# A nanobody on the helical face of bacteriohemerythrin

A phenylalanine, next to a tyrosine on one helix, is the landmark of this site on bacteriohemerythrin, a bacterial protein. Around it lie small polar and aliphatic side chains, with loops to either side.

Target sequence: MLKHNLYIIWKSDNELGIPVVDEQHRAIISVINTLHYFTIHNMGKEVLESILITLKEYTKYHFMLEENVMEMEGYPDFDHHQKLHNQLAIKMKQISSKIKIEHDPGELLKFLRDWWLNHICVEDRKYAEFINNKTGGV

Starting nanobody sequence: QVQLQESGGGLVQPGGSLRLSCAASGSTIRGNTMGWYRQAPGKQREPVAISLLPGFPIYAEPVKGRFTISRDNAQNKVYLQMNSLKPEDTAVYYCWLLVLGAPRLSWGQGTQVTVSS

Here is the predicted structure of the unmutated complex.
């Protein structure tokens, strides 16, 4: 299995224009890239597990912030978006258990990259555009 | 270009303390993952401490409870407070930074820590 292109290159067009959200997105991507680096360099399973636990806990914190923003601004598709967050939380629990006994971490890294890039660039952009259109004119 | 400069290494007796400092230039440390590695003679380099997020440090098992990583975003520095030092902590300590716009870690040149009677 080829592992090239699993590293996430953050670009300015990934920014949503909501400073606190953009900062947390950058932090999440940085943590995922750290996991990638330490995985391909075989840096001890205990360290990798600690990084995953931190990612899971920070993700939960980040989703609470996003959901509060969406509710405060009246984002109409909030329920669908929250369902996506809940689905990731379940998957993260399964993946954390899998890495303890897993011998192919490339599947984990591919999942994290694909999910987070799609979520940020597609799903989070929807509520960010809603907010930006709403605040225009006041 | 990112540059990292470590300082604070030296010779210390077992049970002593040292504080390592890493000054970053060419990029902010805010929002980026950073940490410390070490390499003892004849051994592979190993992680020591990682600052993934403010308030969420990760430590390698041999240093837990003895070492503390912290950062100062305003001064663009990361620190490693090393207490209760042991001879097995003898190594070159490297600061590192993972910048989101770069596909690999940036490394400092290292600072020698020697724990000896």
């Amino acid at each position: 299995m080829l592992k090239h292109n699993l590293y996430i290159i953050w670009k300015s067009d990934n920014e949503l224009g909501i400073p606190v959200v953009d900062e947390q997105h950058r932090a999440i991507i940085s943590v995922i890239n750290t996991l990638h680096y330490f995985t391909i360099h075989n840096m001890g399973k205990e360290v990798l597990e600690s990084i995953l636990i931190t990612l899971k806990e920070y993700t939960k914190y980040h989703f609470m912030l996003e959901e509060n923003v969406m509710e405060m601004e009246g984002y109409p598709d909030f329920d669908h978006h929250q369902k996506l967050h809940n689905q990731l939380a379940i998957k993260m629990k399964q993946i954390s258990s899998k890495i303890k006994i897993e011998h192919d971490p490339g599947e984990l890294l591919k999942f994290l990259r694909d999910w987070w890039l799609n979520h940020i660039c597609v799903e989070d952009r929807k509520y960010a555009e809603f907010i930006n259109n709403k605040t225009g004119g006041v | 270009q990112v540059q990292l400069q470590e300082s604070g290494g030296g010779l210390v007796q077992p049970g002593g303390s040292l504080r390592l400092s890493c000054a970053a230039s060419g990029s902010t440390i805010r929002g980026n993952t950073m940490g410390w590695y070490r390499q003892a003679p004849g051994k592979q380099r190993e992680p020591v401490a990682i600052s993934l997020l403010p308030g969420f440090p990760i430590y390698a098992e041999p240093v837990k409870g003895r070492f503390t990583i912290s950062r100062d975003n305003a001064q663009n520095k990361v620190y490693l407070q090393m207490n209760s030092l042991k001879p097995e902590d003898t190594a070159v300590y490297y600061c590192w930074l993972l910048v989101l716009g770069a596909p690999r870690l940036s490394w400092g040149q290292g600072t020698q820590v020697t724990v000896s009677s």

Residues are numbered sequentially along each chain, not by an antibody scheme. All structures and binding effects described here are inferred by computation, and none has been observed. Each step mutates the parent sequence, the best design up to that point, and is compared with it.

## CDR2 and the end of CDR3

Step 1 combines p.Phe56Leu and p.Ile58Val in CDR2, and comes out ahead in the prediction. Leu56 rests on target Thr54, as the phenylalanine did. Val58 keeps target Ser50 and Ile51 and adds Val47, while binder Ile50 reaches target Ile51. Smaller side chains may let these nonpolar surfaces fit more closely, even though binder Arg30 loses its salt bridge to target Glu23 and CDR3 loses contacts with target Tyr7. Neither mutation can be credited alone, and both enter the parent sequence.

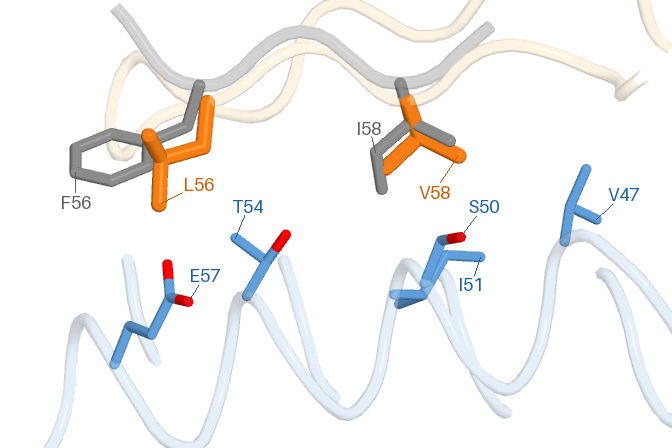
Binder p.Phe56Leu and p.Ile58Val near target Val47, Ser50, Ile51 and Thr54, with old side chains gray, new ones orange and target residues blue. These views use one predicted model apiece and draw its polar contacts as dashes; a bond that most other predictions lack is treated as absent in the text.

Step 2, p.Leu105Asp in CDR3, comes out behind in the prediction. Leucine lay against target Tyr37; aspartate still does, and adds a hydrogen bond to it. That bond may not repay the cost of stripping water from a carboxylate, and binder Pro47, Ile50 and Pro103 each lose a packing contact.

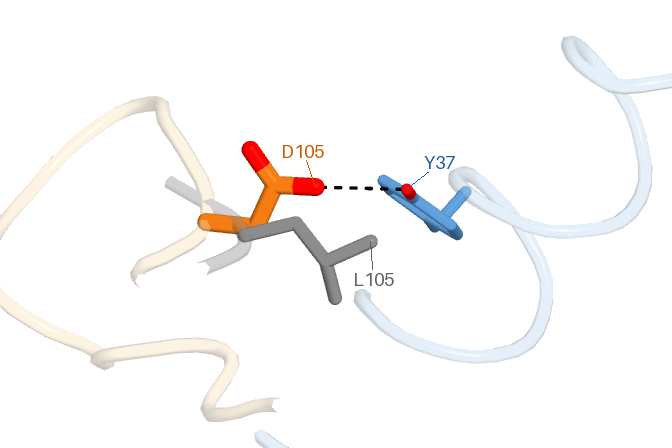
Binder p.Leu105Asp beside target Tyr37.

With p.Leu56Glu and p.Leu105Gln, step 3 falls far behind in the prediction. Gln105 stays on target Tyr37, but Glu56 gives up target Thr54 and finds no stable partner. CDR2 also loses contacts with target Ala27 and Ile51. Polar groups seem poor substitutes for these leucines, though the blame cannot be apportioned.

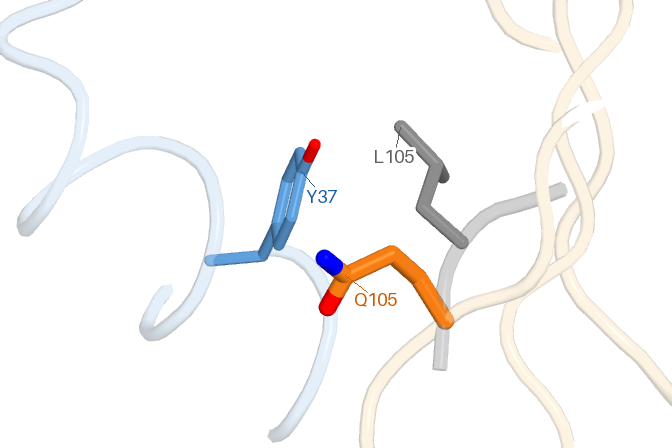
Binder p.Leu105Gln beside target Tyr37.

Step 4 pairs p.Leu53Glu with p.Leu56Phe in CDR2, and the prediction puts it far behind. The leucines packed against target Ala27 and Thr54, respectively, which their replacements only graze. Binder Arg30 regains its salt bridge, but binder Glu61 approaches the like-charged target Glu46. Lost nonpolar contact and repulsion may both contribute.

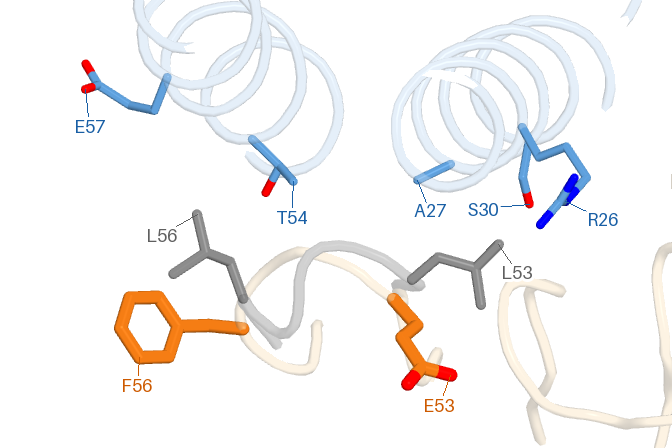
Binder p.Leu53Glu and p.Leu56Phe near target Arg26, Ala27, Ser30, Thr54 and Glu57.

In step 5, p.Leu52Phe in CDR2 comes out ahead in the prediction. Leucine touched target Thr34 and Thr54, whereas phenylalanine covers Val31, Thr34 and Ile51. The broader ring plausibly fills more of the nonpolar space between the helices. The binder's framework Tyr37 also gains a hydrogen bond to the backbone of target Gly44. Phe52 joins the parent sequence.

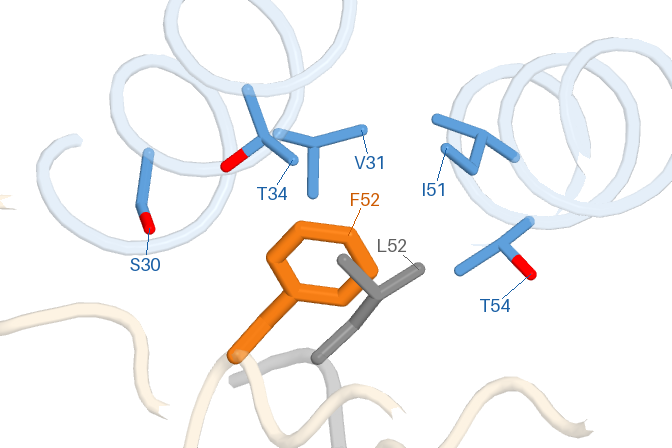
Binder p.Leu52Phe among target Ser30, Val31, Thr34, Ile51 and Thr54.

## Around the target's Tyr7, Thr34 and Tyr37

Step 6, p.Ala102Glu in CDR3, comes out about level in the prediction. Alanine only brushed target Tyr7, while the glutamate variant forms a backbone hydrogen bond to it. Such a bond needs no particular side chain, which may explain why the charge adds little. Ala102 stays.

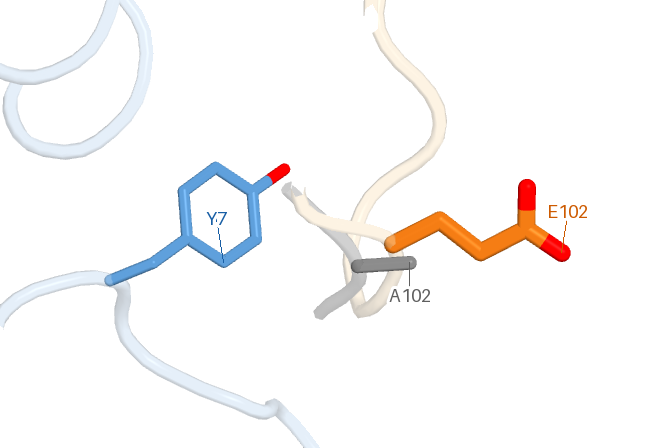
Binder p.Ala102Glu beside target Tyr7.

The prediction places step 7, p.Leu105Glu, far behind. In this parent sequence, Leu105 touches both Tyr37 and Met43 of the target, and glutamate keeps only the tyrosine. The hydrogen bond to target Gly44 and binder Ile50's contact with target Ile51 also disappear. A carboxylate appears ill suited to an aromatic and methionine surface.

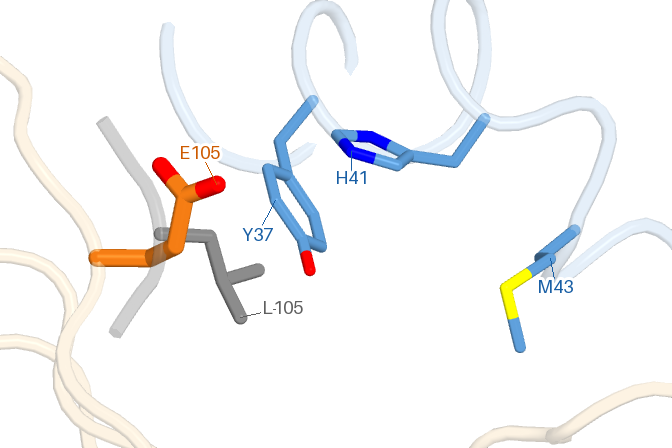
Binder p.Leu105Glu near target Tyr37, His41 and Met43.

Step 8 introduces p.Thr33Lys in CDR1 and comes out far behind in the prediction. Threonine hydrogen-bonded to target Ser30 and Thr34. With lysine, the nanobody cannot be placed reliably, so its new contacts are unknown. A long, charged side chain probably lacks room where a short hydroxyl-bearing one meets the helix.

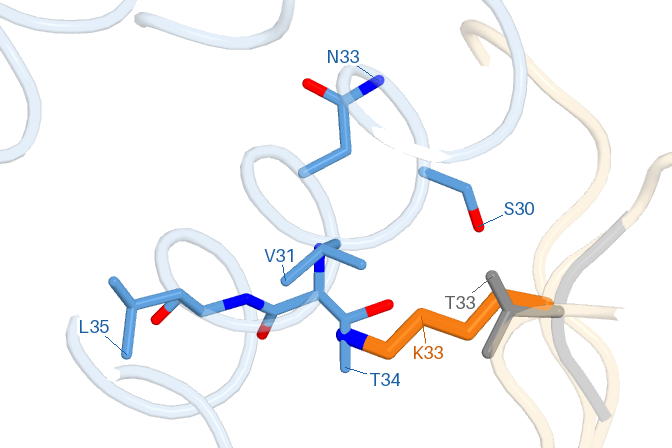
Binder p.Thr33Lys, overlaid on the parent's pose, near target Ser30, Val31, Asn33, Thr34 and Leu35.

Step 9 tests p.Leu105Asp with Phe52 now present, and it comes out behind in the prediction. Aspartate again hydrogen-bonds to target Tyr37, but leucine's contact with target Met43 is lost, as is the bond to target Gly44. The repeated result suggests that nonpolar coverage is worth more here than one polar link.

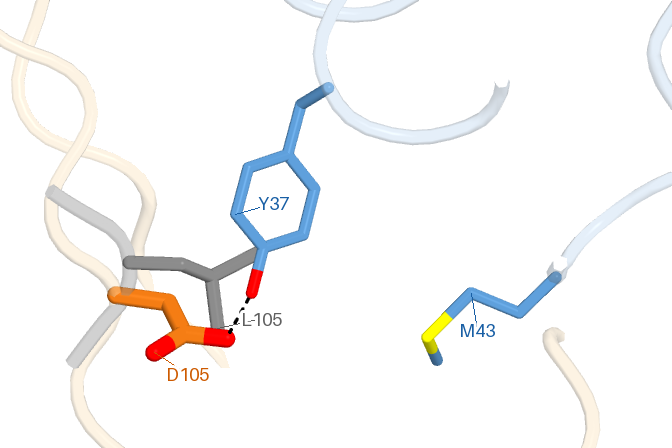
Binder p.Leu105Asp near target Tyr37 and Met43.

## The nonpolar helical face

Step 10 joins p.Leu56Pro in CDR2 to p.Leu98Ile in CDR3 and lands far behind in the prediction. Leu56 packed against target Thr54 and Tyr58, but proline holds no lasting contact. Position 98 keeps target Thr34 while trading Tyr7 and Tyr37 for Leu6 and Asn33, and the nanobody shifts on the target. Proline's constrained backbone or isoleucine's branching close to the main chain could be responsible.

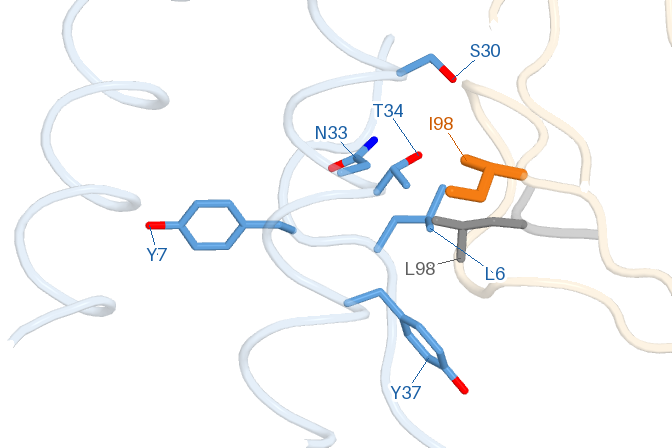
Binder p.Leu98Ile among target Leu6, Tyr7, Ser30, Asn33, Thr34 and Tyr37.

For step 11, p.Val58Ile in CDR2, the prediction is essentially a tie. Isoleucine keeps target Ser50 and Ile51 and exchanges Val47 for Thr54. Either branched aliphatic residue seems to fit, which hints that position 56 mattered more in step 1, although the background has since changed. Val58 stays.

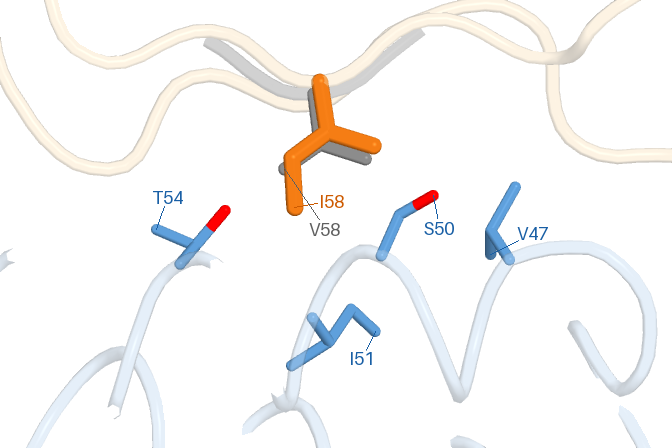
Binder p.Val58Ile near target Val47, Ser50, Ile51 and Thr54.

Step 12, with p.Phe52Val and p.Leu105Val, comes out far behind in the prediction. Val52 touches only target Thr54, abandoning Val31, Thr34 and Ile51. Val105 keeps target Tyr37 but no longer reaches Met43. Both valines are nonpolar, so lost size and reach are the likely problem, though their separate shares are unknown.

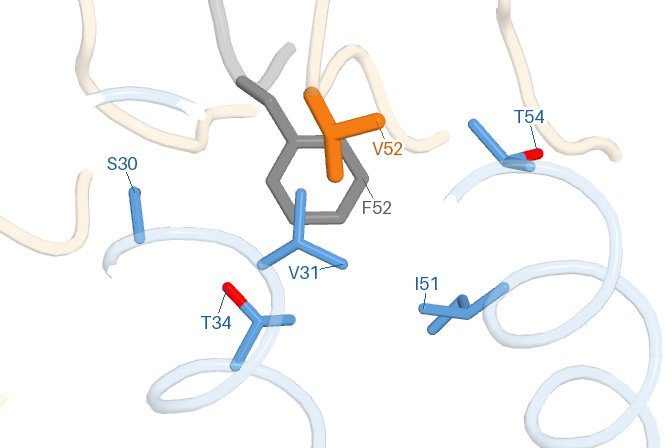
Binder p.Phe52Val near target Ser30, Val31, Thr34, Ile51 and Thr54.

## The tip of CDR3

Step 13 makes p.Leu98Val and p.Leu100Trp, and the pair comes out behind in the prediction. Val98 keeps target Thr34 and gains a backbone hydrogen bond to Ser30, but loses Tyr7 and Tyr37. Trp100 retains target Trp10 and Arg26 while losing Ile29 and Ser30. Valine may be too short, or tryptophan too broad to settle where leucine did.

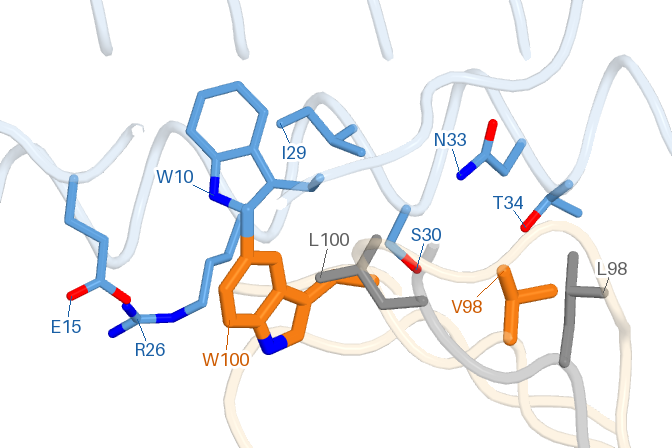
Binder p.Leu98Val and p.Leu100Trp near target Trp10, Arg26, Ile29, Ser30, Asn33 and Thr34.

In step 14, p.Gly101Ser comes out ahead in the prediction. Glycine skimmed target Ile8, Ile9, Trp10 and Asn33, and serine skims only Ile9. Elsewhere, binder Tyr37 gains packing on target Phe38, and binder Thr33 loses its bond to target Ser30. These contacts do not clearly explain the gain; serine may simply restrain a flexible loop. Ser101 enters the parent sequence.

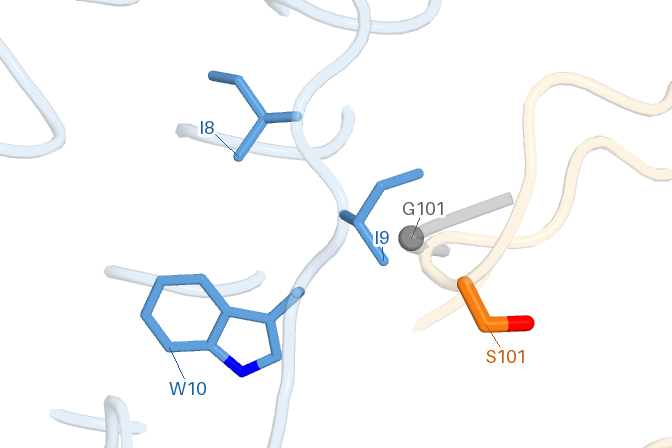
Binder p.Gly101Ser beside target Ile8, Ile9 and Trp10.

Step 15, p.Val99Ile, leaves the prediction about even. Both residues hydrogen-bond to target Tyr7 through the backbone, and the extra carbon finds nothing to pack against. Val99 stays.

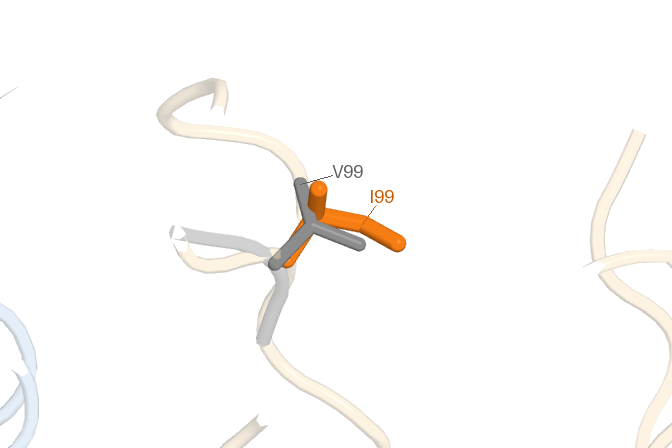
Binder p.Val99Ile, with no target residue near enough to be drawn.

## The whole interface

The best design is that of step 14, carrying p.Leu52Phe, p.Phe56Leu, p.Ile58Val and p.Gly101Ser. It comes out far ahead of the starting nanobody in the prediction, with a confidently modelled interface.

Final nanobody sequence: QVQLQESGGGLVQPGGSLRLSCAASGSTIRGNTMGWYRQAPGKQREPVAISFLPGLPVYAEPVKGRFTISRDNAQNKVYLQMNSLKPEDTAVYYCWLLVLSAPRLSWGQGTQVTVSS

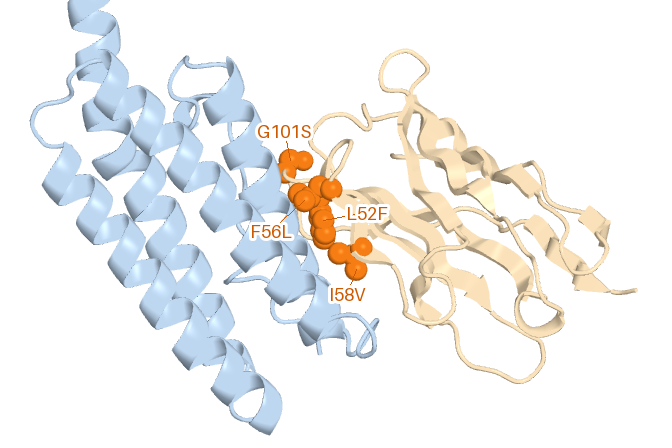
The final complex, with the target pale blue, the binder pale orange and side chains that differ from the start as orange spheres.

The predictions favor a largely nonpolar binder surface with closely matched side-chain sizes. In CDR2, that means phenylalanine at 52 over target Val31, Thr34 and Ile51, leucines at 53 and 56, and valine or isoleucine at 58. Binder Tyr37, Ile50 and Trp96 surround target Phe38, although none of the three is varied here.

In CDR3, the favored designs keep Leu98 against target Tyr7 and Tyr37, Leu100 against target Trp10 and Ile29, and Leu105 on target Tyr37. The support for leucine at 53, 56, 98 and 100 comes only from paired mutations. Serine is preferred to glycine at 101, while 99 and 102, which bond through the backbone, tolerate the substitutions tried. In CDR1, the short Thr33 supplies a hydrogen bond to target Thr34.

The predictions argue against lysine at 33 and acids at 105 and, less directly, against acids at 53 or 56, proline at 56 and shrinking 52 or 98 to valine. On this surface, an added hydrogen bond or salt bridge is not predicted to make up for lost packing.